Mutating a minibinder against a YcgN family protein

The target was a YcgN family cysteine cluster protein from Moraxellaceae.

Target sequence: MRPNLLDPSSSFSRKVSDKTSSTKPDEADSATLRPQFWTRFSLDELNHSEWEALCDGCGSCCLIKYMDDDDDEELVEYTDVTCQLMDCATGYCRHYATRQEYVPDCIQLTIENLPNMMWLPAHCAYKRLYKGQSLPDWHLLLTQDAVITQQQMRAANVGVAGRCVSEIGISDEEMETRVVNWVTP

Starting minibinder: QRYIVYGFSESELEDENLNENGERYLFEFFIRTKKGERVYARIYAKDKKELKERRREFVEEILKQ

A model of the two together, with the target as the first chain:
Amino acid sequence: MRPNLLDPSSSFSRKVSDKTSSTKPDEADSATLRPQFWTRFSLDELNHSEWEALCDGCGSCCLIKYMDDDDDEELVEYTDVTCQLMDCATGYCRHYATRQEYVPDCIQLTIENLPNMMWLPAHCAYKRLYKGQSLPDWHLLLTQDAVITQQQMRAANVGVAGRCVSEIGISDEEMETRVVNWVTP
Amino acid sequence: QRYIVYGFSESELEDENLNENGERYLFEFFIRTKKGERVYARIYAKDKKELKERRREFVEEILKQ
């Protein structure tokens, strides 16, 4: 809890700045989100809870993709077919904390591998922040309302919620019919 | 040849992380086989041209299965 942050008699920002809290959180507290952490700290200074909070549930990175080894531009074509763990109603992984028990080789996005994954959607918070850009206006951290965020993502033609299908039972032939144009890397 | 992936990473390795052959470029991906299986692969190379050639060869081999 940060009660001093609300004390009008103290310089809230200055006290936080004067403490110059270490460039990293003091402990792995799963519940601690520092105010405006996405503007105040670099990605490598975020604690686990802050890192996980950057995901707004767009789900596009979990979409199955085509690549063509004859294409010199190495373009990626997204489909509307998702990993088996995707909750297509919400855009979130059903078993995120234990996902490796179901998909042992699921890729976890980290500060170390993020620079090597520029095929991520252009709106992805991790990619935008890595590139020095601000969060999209509809981001959950800004709206503080998941329903508003999903509605605005849908209006911006972003995110998989309500328009994806599970990979289970999808043949390669059907997969080719499911390439979409609404994911921009 | 066109192929299906779940995700990939292309990196240039630091000197301390080079393999025994001194190869600096690494391509990692999860490719889907014709049987619907996920296969994880790492492909090393000394330059980007060799990386692309080795990736093409690996993909051709996997898609025969």

All structures and mutational effects described here came from computation, and none was measured experimentally.

1. R32M was predicted to diminish binding. Arg32, in the binder's second strand, had formed salt bridges with target Glu167 and Asp172 and a hydrogen bond to the backbone of Ile170. Methionine only grazed Glu167, suggesting that this acidic patch needed a charged hydrogen-bond donor. The starting design remained the running best.

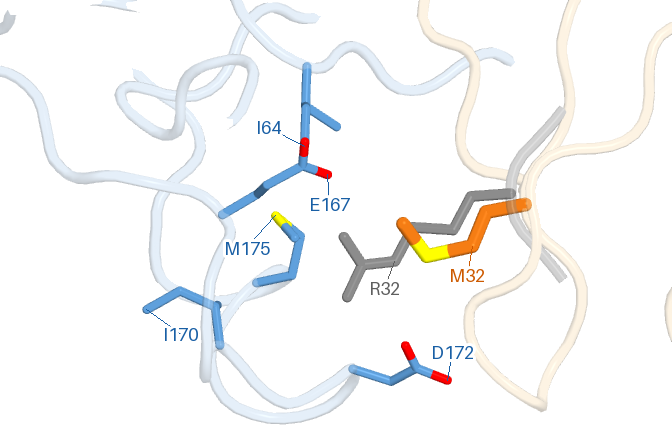
R32M is shown near target Glu167, Ile170 and Asp172, with the old side chain gray, the new one orange and target residues blue. Only one of the repeated predictions is pictured each time, with dashes for its possible hydrogen bonds; some don't hold up in repeat predictions, and the text doesn't count them.

2. Together, S9Q, R32T and V59Q were predicted to diminish binding sharply, and no reliable complex emerged. Binder Ser9 and Val59 had made only marginal contacts, so losing the Arg32 salt bridges was a plausible cause, though it was not isolated.

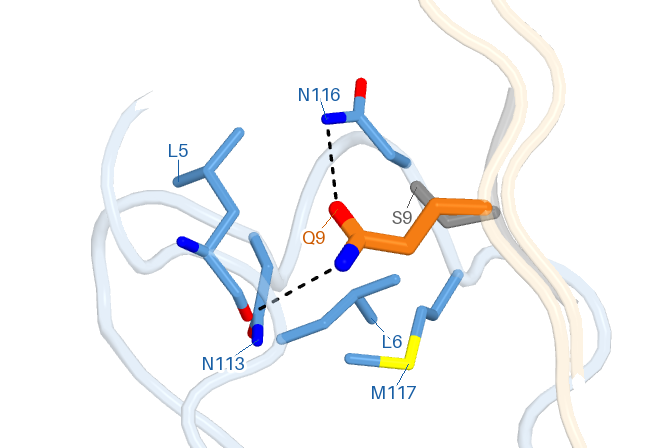
S9Q is shown with target Asn113, Asn116 and Met117.

3. V5A, in the binder's first strand, was predicted to be damaging. Alanine preserved the backbone hydrogen bond with target Lys65 and the contact with Met67, but no longer packed against Lys65. Valine's larger, branched side chain probably suited both the site and the strand better.

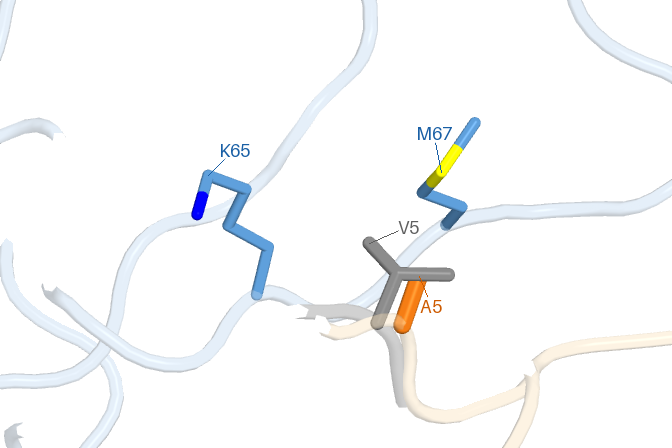
V5A is shown with target Lys65 and Met67.

4. Binding was predicted to diminish with S11L. Leucine, in the first strand, rested against target Asn116, which serine had scarcely reached. The added contact did not explain the loss, although a hydrocarbon may have been a poor partner for that polar amide.

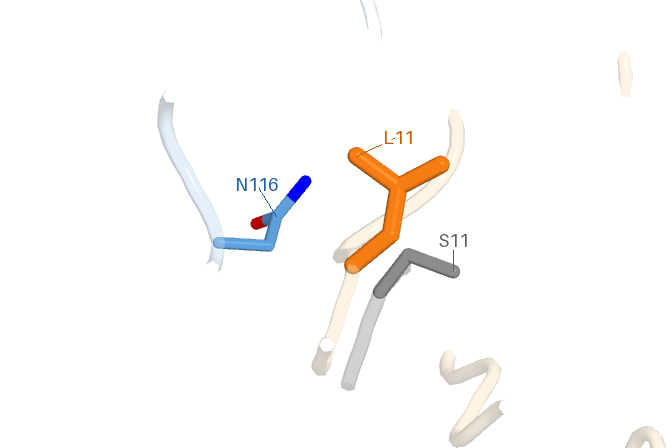
S11L is shown beside target Asn116.

5. The combination of Q1E, R2G and K52I was predicted to be damaging. The binder's first residue lost backbone hydrogen bonds to target Asp68 and Asp70, while Gly2 gave up arginine's packing against Tyr66 and salt bridge with Glu77. In the binder's helix, Ile52 touched target Asp72 but could not replace lysine's salt bridge. All three mutations made the binder more negative, probably a drawback against this acidic surface.

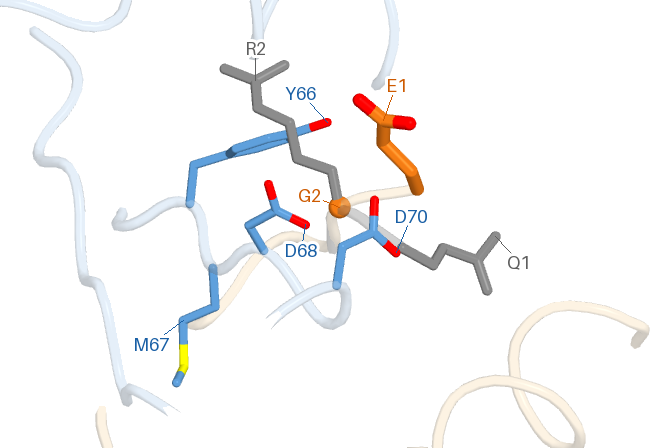
R2G and Q1E are shown near target Tyr66, Met67, Asp68 and Asp70, with the old binder overlaid on the new pose.

6. R2H was predicted to diminish binding. Histidine, in the first strand, still lay against target Tyr66, but the salt bridge with Glu77 disappeared, and binder Tyr6 stopped packing against target Glu167. Either loss may have mattered in this design.

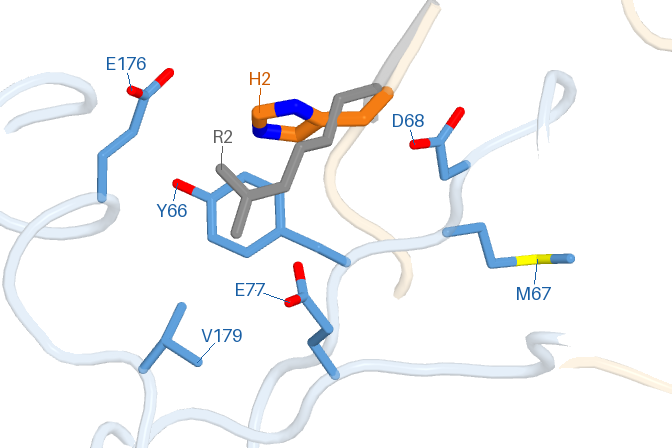
R2H is shown with target Tyr66 and Glu77.

7. Q1M was predicted to be tolerated, with essentially no change in binding. The terminal residue kept hydrogen bonds to target Asp69 and Asp70, though not Asp68. These bonds used the binder's backbone, which may explain why the side chain mattered little.

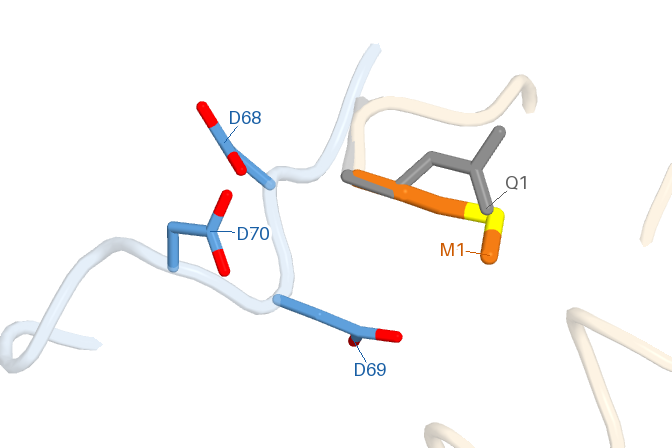
Q1M is shown beside target Asp68, Asp69 and Asp70.

8. Q1M, Y3M and I4Q were jointly predicted to leave binding about unchanged. In the binder's first strand, Gln4 added hydrogen bonds to target Tyr66 and Asp172 and contacts with Ile64 and Met175. Met3, however, lost tyrosine's contact with target Asp69, and the backbone bond between binder Glu10 and target Asn116 vanished. Gains and losses may have cancelled.

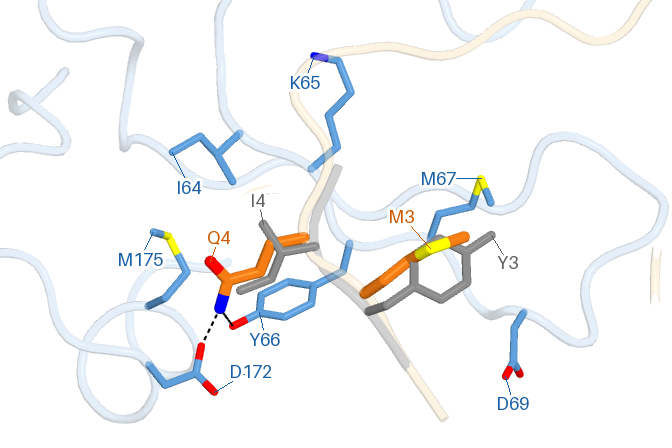
I4Q and Y3M are shown with target Tyr66, Met67, Asp69, Asp172 and Met175.

9. F27Y, in the second strand, was predicted to be tolerated. Both rings only brushed target Met67, and the added hydroxyl found no partner on the target. The starting design was still the running best.

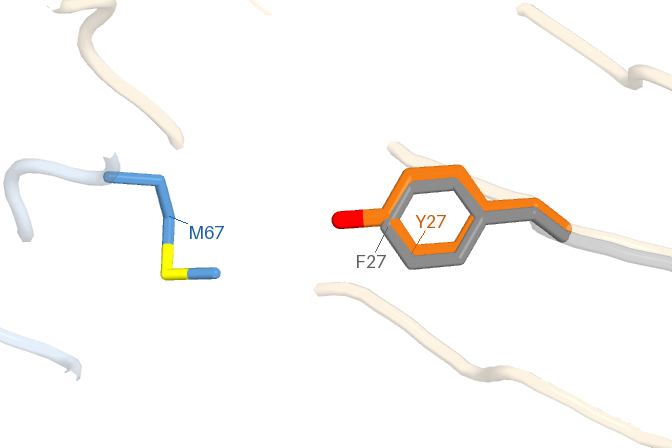
F27Y is shown near target Met67.

10. E10L was predicted to boost binding. Glu10, in the binder's first strand, had placed a negative charge close to target Glu74. Leucine packed against that residue instead and kept the backbone hydrogen bond with Asn116. Binder Lys48 also gained a salt bridge with target Glu74, and binder Ser11 a hydrogen bond to target Asn116. Relief of charge repulsion was the likely explanation, and this design became the running best.

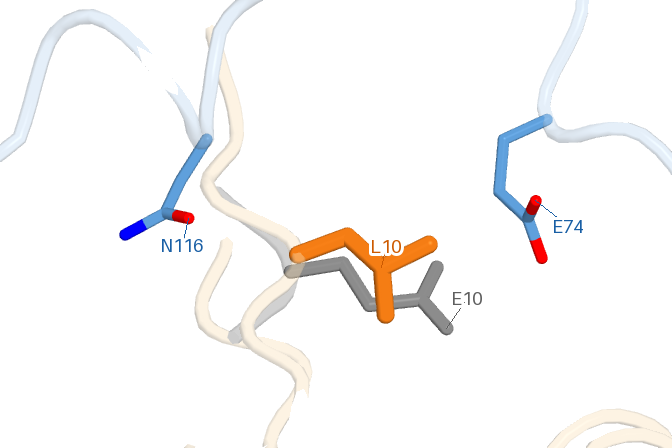
E10L is shown with target Glu74 and Asn116.

11. R55Y was predicted to be severely damaging. Arg55, in the binder's helix, had lain against target Glu74 and formed a salt bridge with it. Tyrosine contacted Met67 instead, while binder Tyr3 lost its packing against target Met67 and Asp68. The ring apparently disturbed its neighbors as well as removing a favorable charge pair.

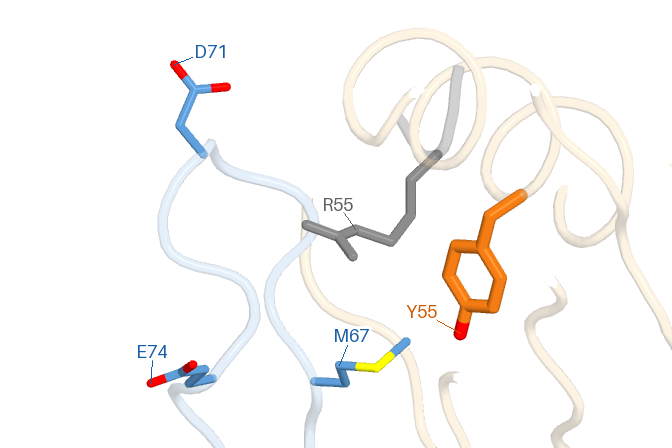
R55Y is shown with target Met67, Asp71 and Glu74.

12. Binding was predicted to diminish when Y3F, G7N and S9I were combined in the first strand. Phe3 lost tyrosine's contact with target Asp68. Asn7 pressed against target Ile107 and Trp119, and Ile9 against Ile107, Asn116 and Met117, where glycine and serine had made little contact. These mostly added contacts did not account for the decline.

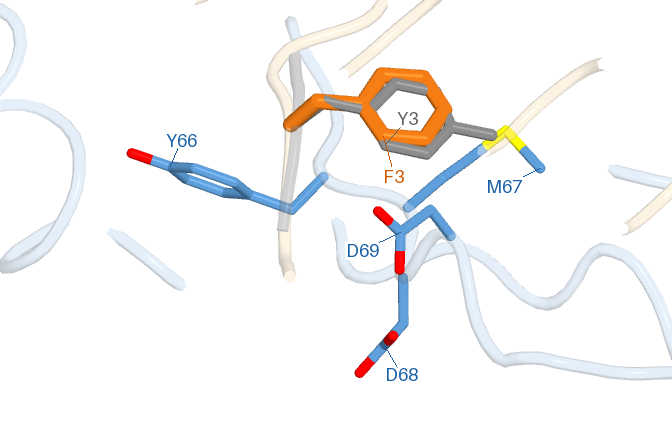
Y3F is shown with target Met67, Asp68 and Asp69.

13. G7N alone was predicted to be tolerated, without clear gain. Asparagine hydrogen-bonded to the backbone of target Asp105 and met Ile107 and Trp119. Possibly offsetting this, binder Phe30 lost contact with target Ile107, and binder Tyr6 and Arg32 lost their polar interactions with target Glu167. The E10L design remained the running best.

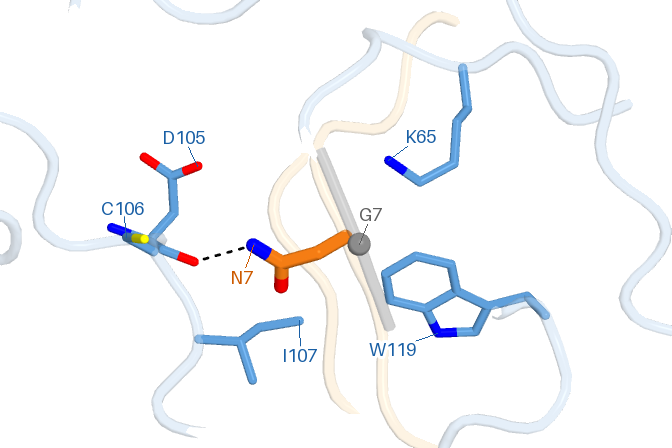
G7N is shown with target Asp105, Ile107 and Trp119.

14. V5Q, F8I and R32Q together were predicted to diminish binding drastically, and no dependable pose was obtained. Binder Phe8 had nestled among target Met67, Glu74, Val76 and Trp119, Val5 had lain against Lys65 and Met67, and Arg32 had paired with Glu167. With packing and charge altered at once, no single mutation could be blamed.

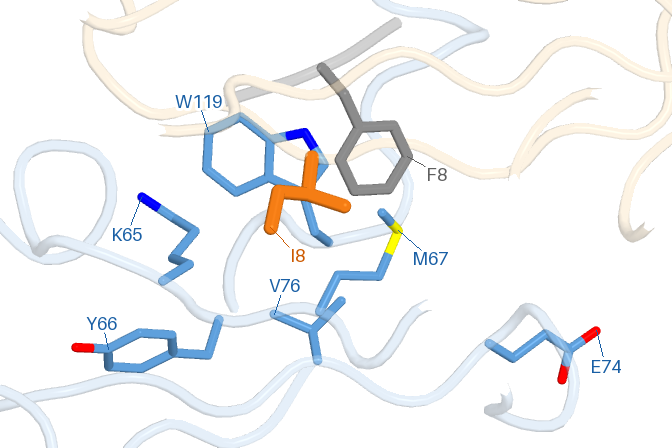
F8I is shown with target Met67, Glu74, Val76 and Trp119.

15. The set of Y3F, S9I and F30T was predicted to be advantageous. Binder Phe3 retained its backbone bond and packing with target Met67 but left Asp68 and Asp69, while Ile9 settled against Ile107, Asn113 and Met117. In the second strand, Thr30 gave up phenylalanine's contact with target Ile107 and hydrogen-bonded to Asp105. Since Y3F and S9I had also appeared in round 12, their value seemed to depend on their neighbors, with the smaller Thr30 perhaps leaving room for Ile9. All three mutations joined E10L in the running best.

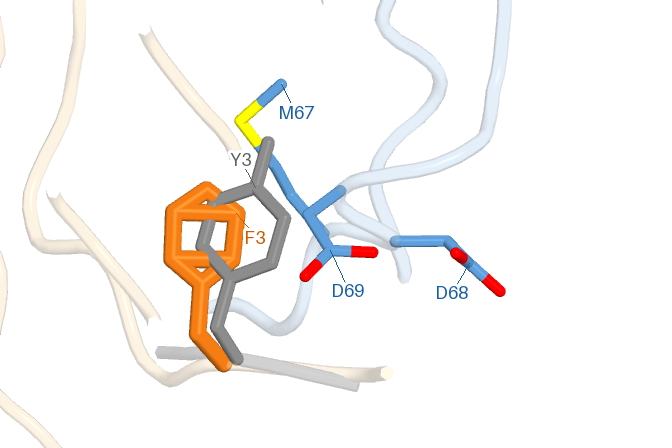
Y3F is shown beside target Met67, Asp68 and Asp69.

16. Y40L, in the binder's third strand, was predicted to have little effect on binding. Leucine lay against target Asp105 as tyrosine had, so the aromatic ring appeared dispensable. The mutation was not kept.

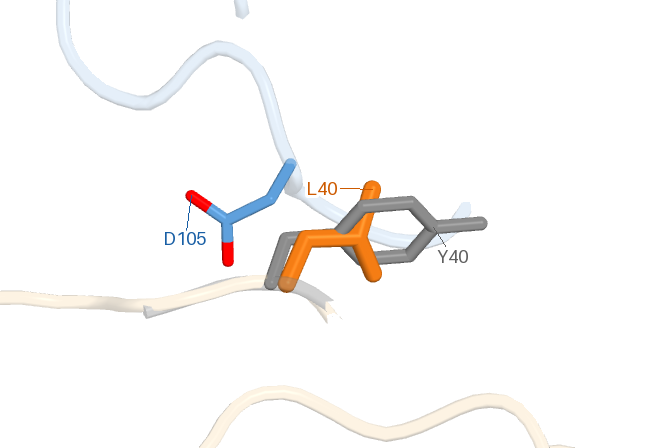
Y40L is shown beside target Asp105.

17. R2H, applied to the running best from round 15, was predicted to be tolerated. Histidine contacted target Tyr66 and Asp68 but lost arginine's salt bridges with Glu77 and Glu176. Taken with round 6, this suggested that arginine's value here depended on the rest of the binder. Arg2 was retained.

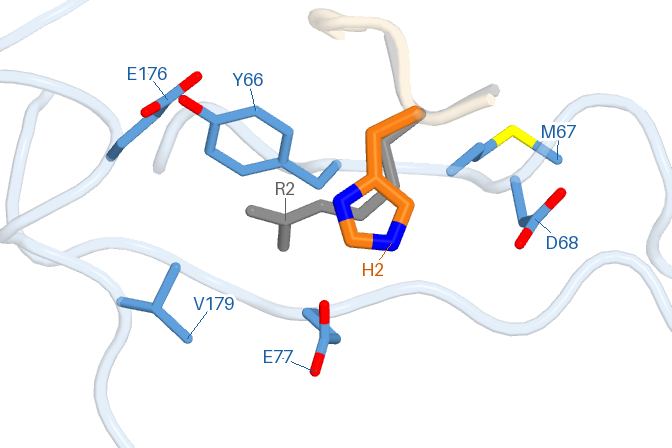
R2H is shown with target Tyr66, Asp68, Glu77 and Glu176.

18. G7Q, I9G and F27Y were collectively predicted to be highly damaging. Binder Gln7 hydrogen-bonded to the backbone of target Ile107, but Gly9 lost isoleucine's packing against Ile107, Asn113 and Met117, and Tyr27 only skimmed Met67. Binder Leu10 and Ser11 also lost their earlier bonding arrangement with target Asn116. Glycine may have loosened the strand and left a gap, although it was not tested alone.

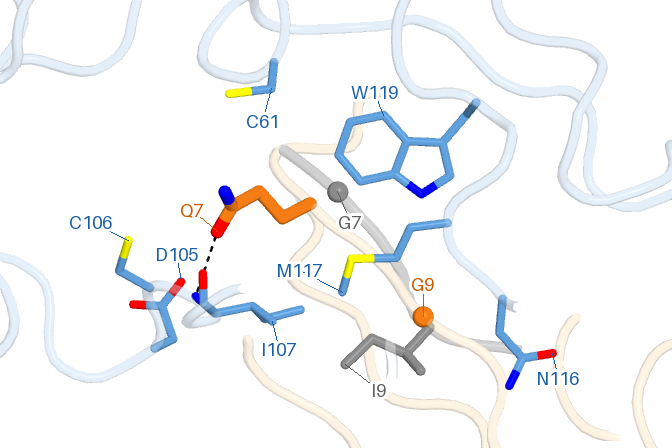
G7Q and I9G are shown with target Ile107, Asn116, Met117 and Trp119.

The best design overall came from round 15 and carried Y3F, S9I, E10L and F30T. It had a confidently modelled interface and was predicted to bind far better than the starting design.

Final minibinder: QRFIVYGFILSELEDENLNENGERYLFEFTIRTKKGERVYARIYAKDKKELKERRREFVEEILKQ

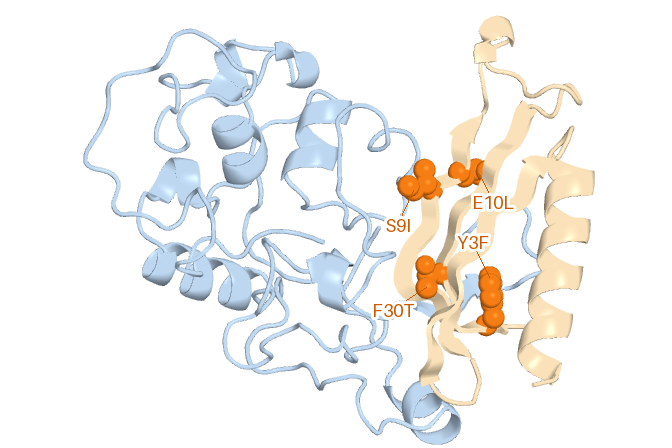
The final complex is shown with the target pale blue, the binder pale orange and the side chains that differ from the start as orange spheres.

For this target, the predictions favored a binder whose first strand paired with the backbone of target Lys65, Met67 and Asp69. Hydrophobic side chains lined that strand: binder Phe3, Val5 and Phe8 met target Met67, and Phe8 also reached Trp119. Binder Ile9, against target Ile107 and Met117, was favored in combination with Phe3 and a small, polar Thr30 facing target Asp105.

Around this core, the predictions favored charge complementarity, with binder Arg32 at target Glu167 and Asp172, binder Arg55 at target Glu74, and leucine in place of glutamate at binder position 10. Positions 1 and 40 accepted the substitutions tried. The changes to avoid were removing either of those arginines, shrinking Val5, putting leucine at position 11 and placing an acid beside target Glu74. Extra contacts alone did not reliably improve predicted binding.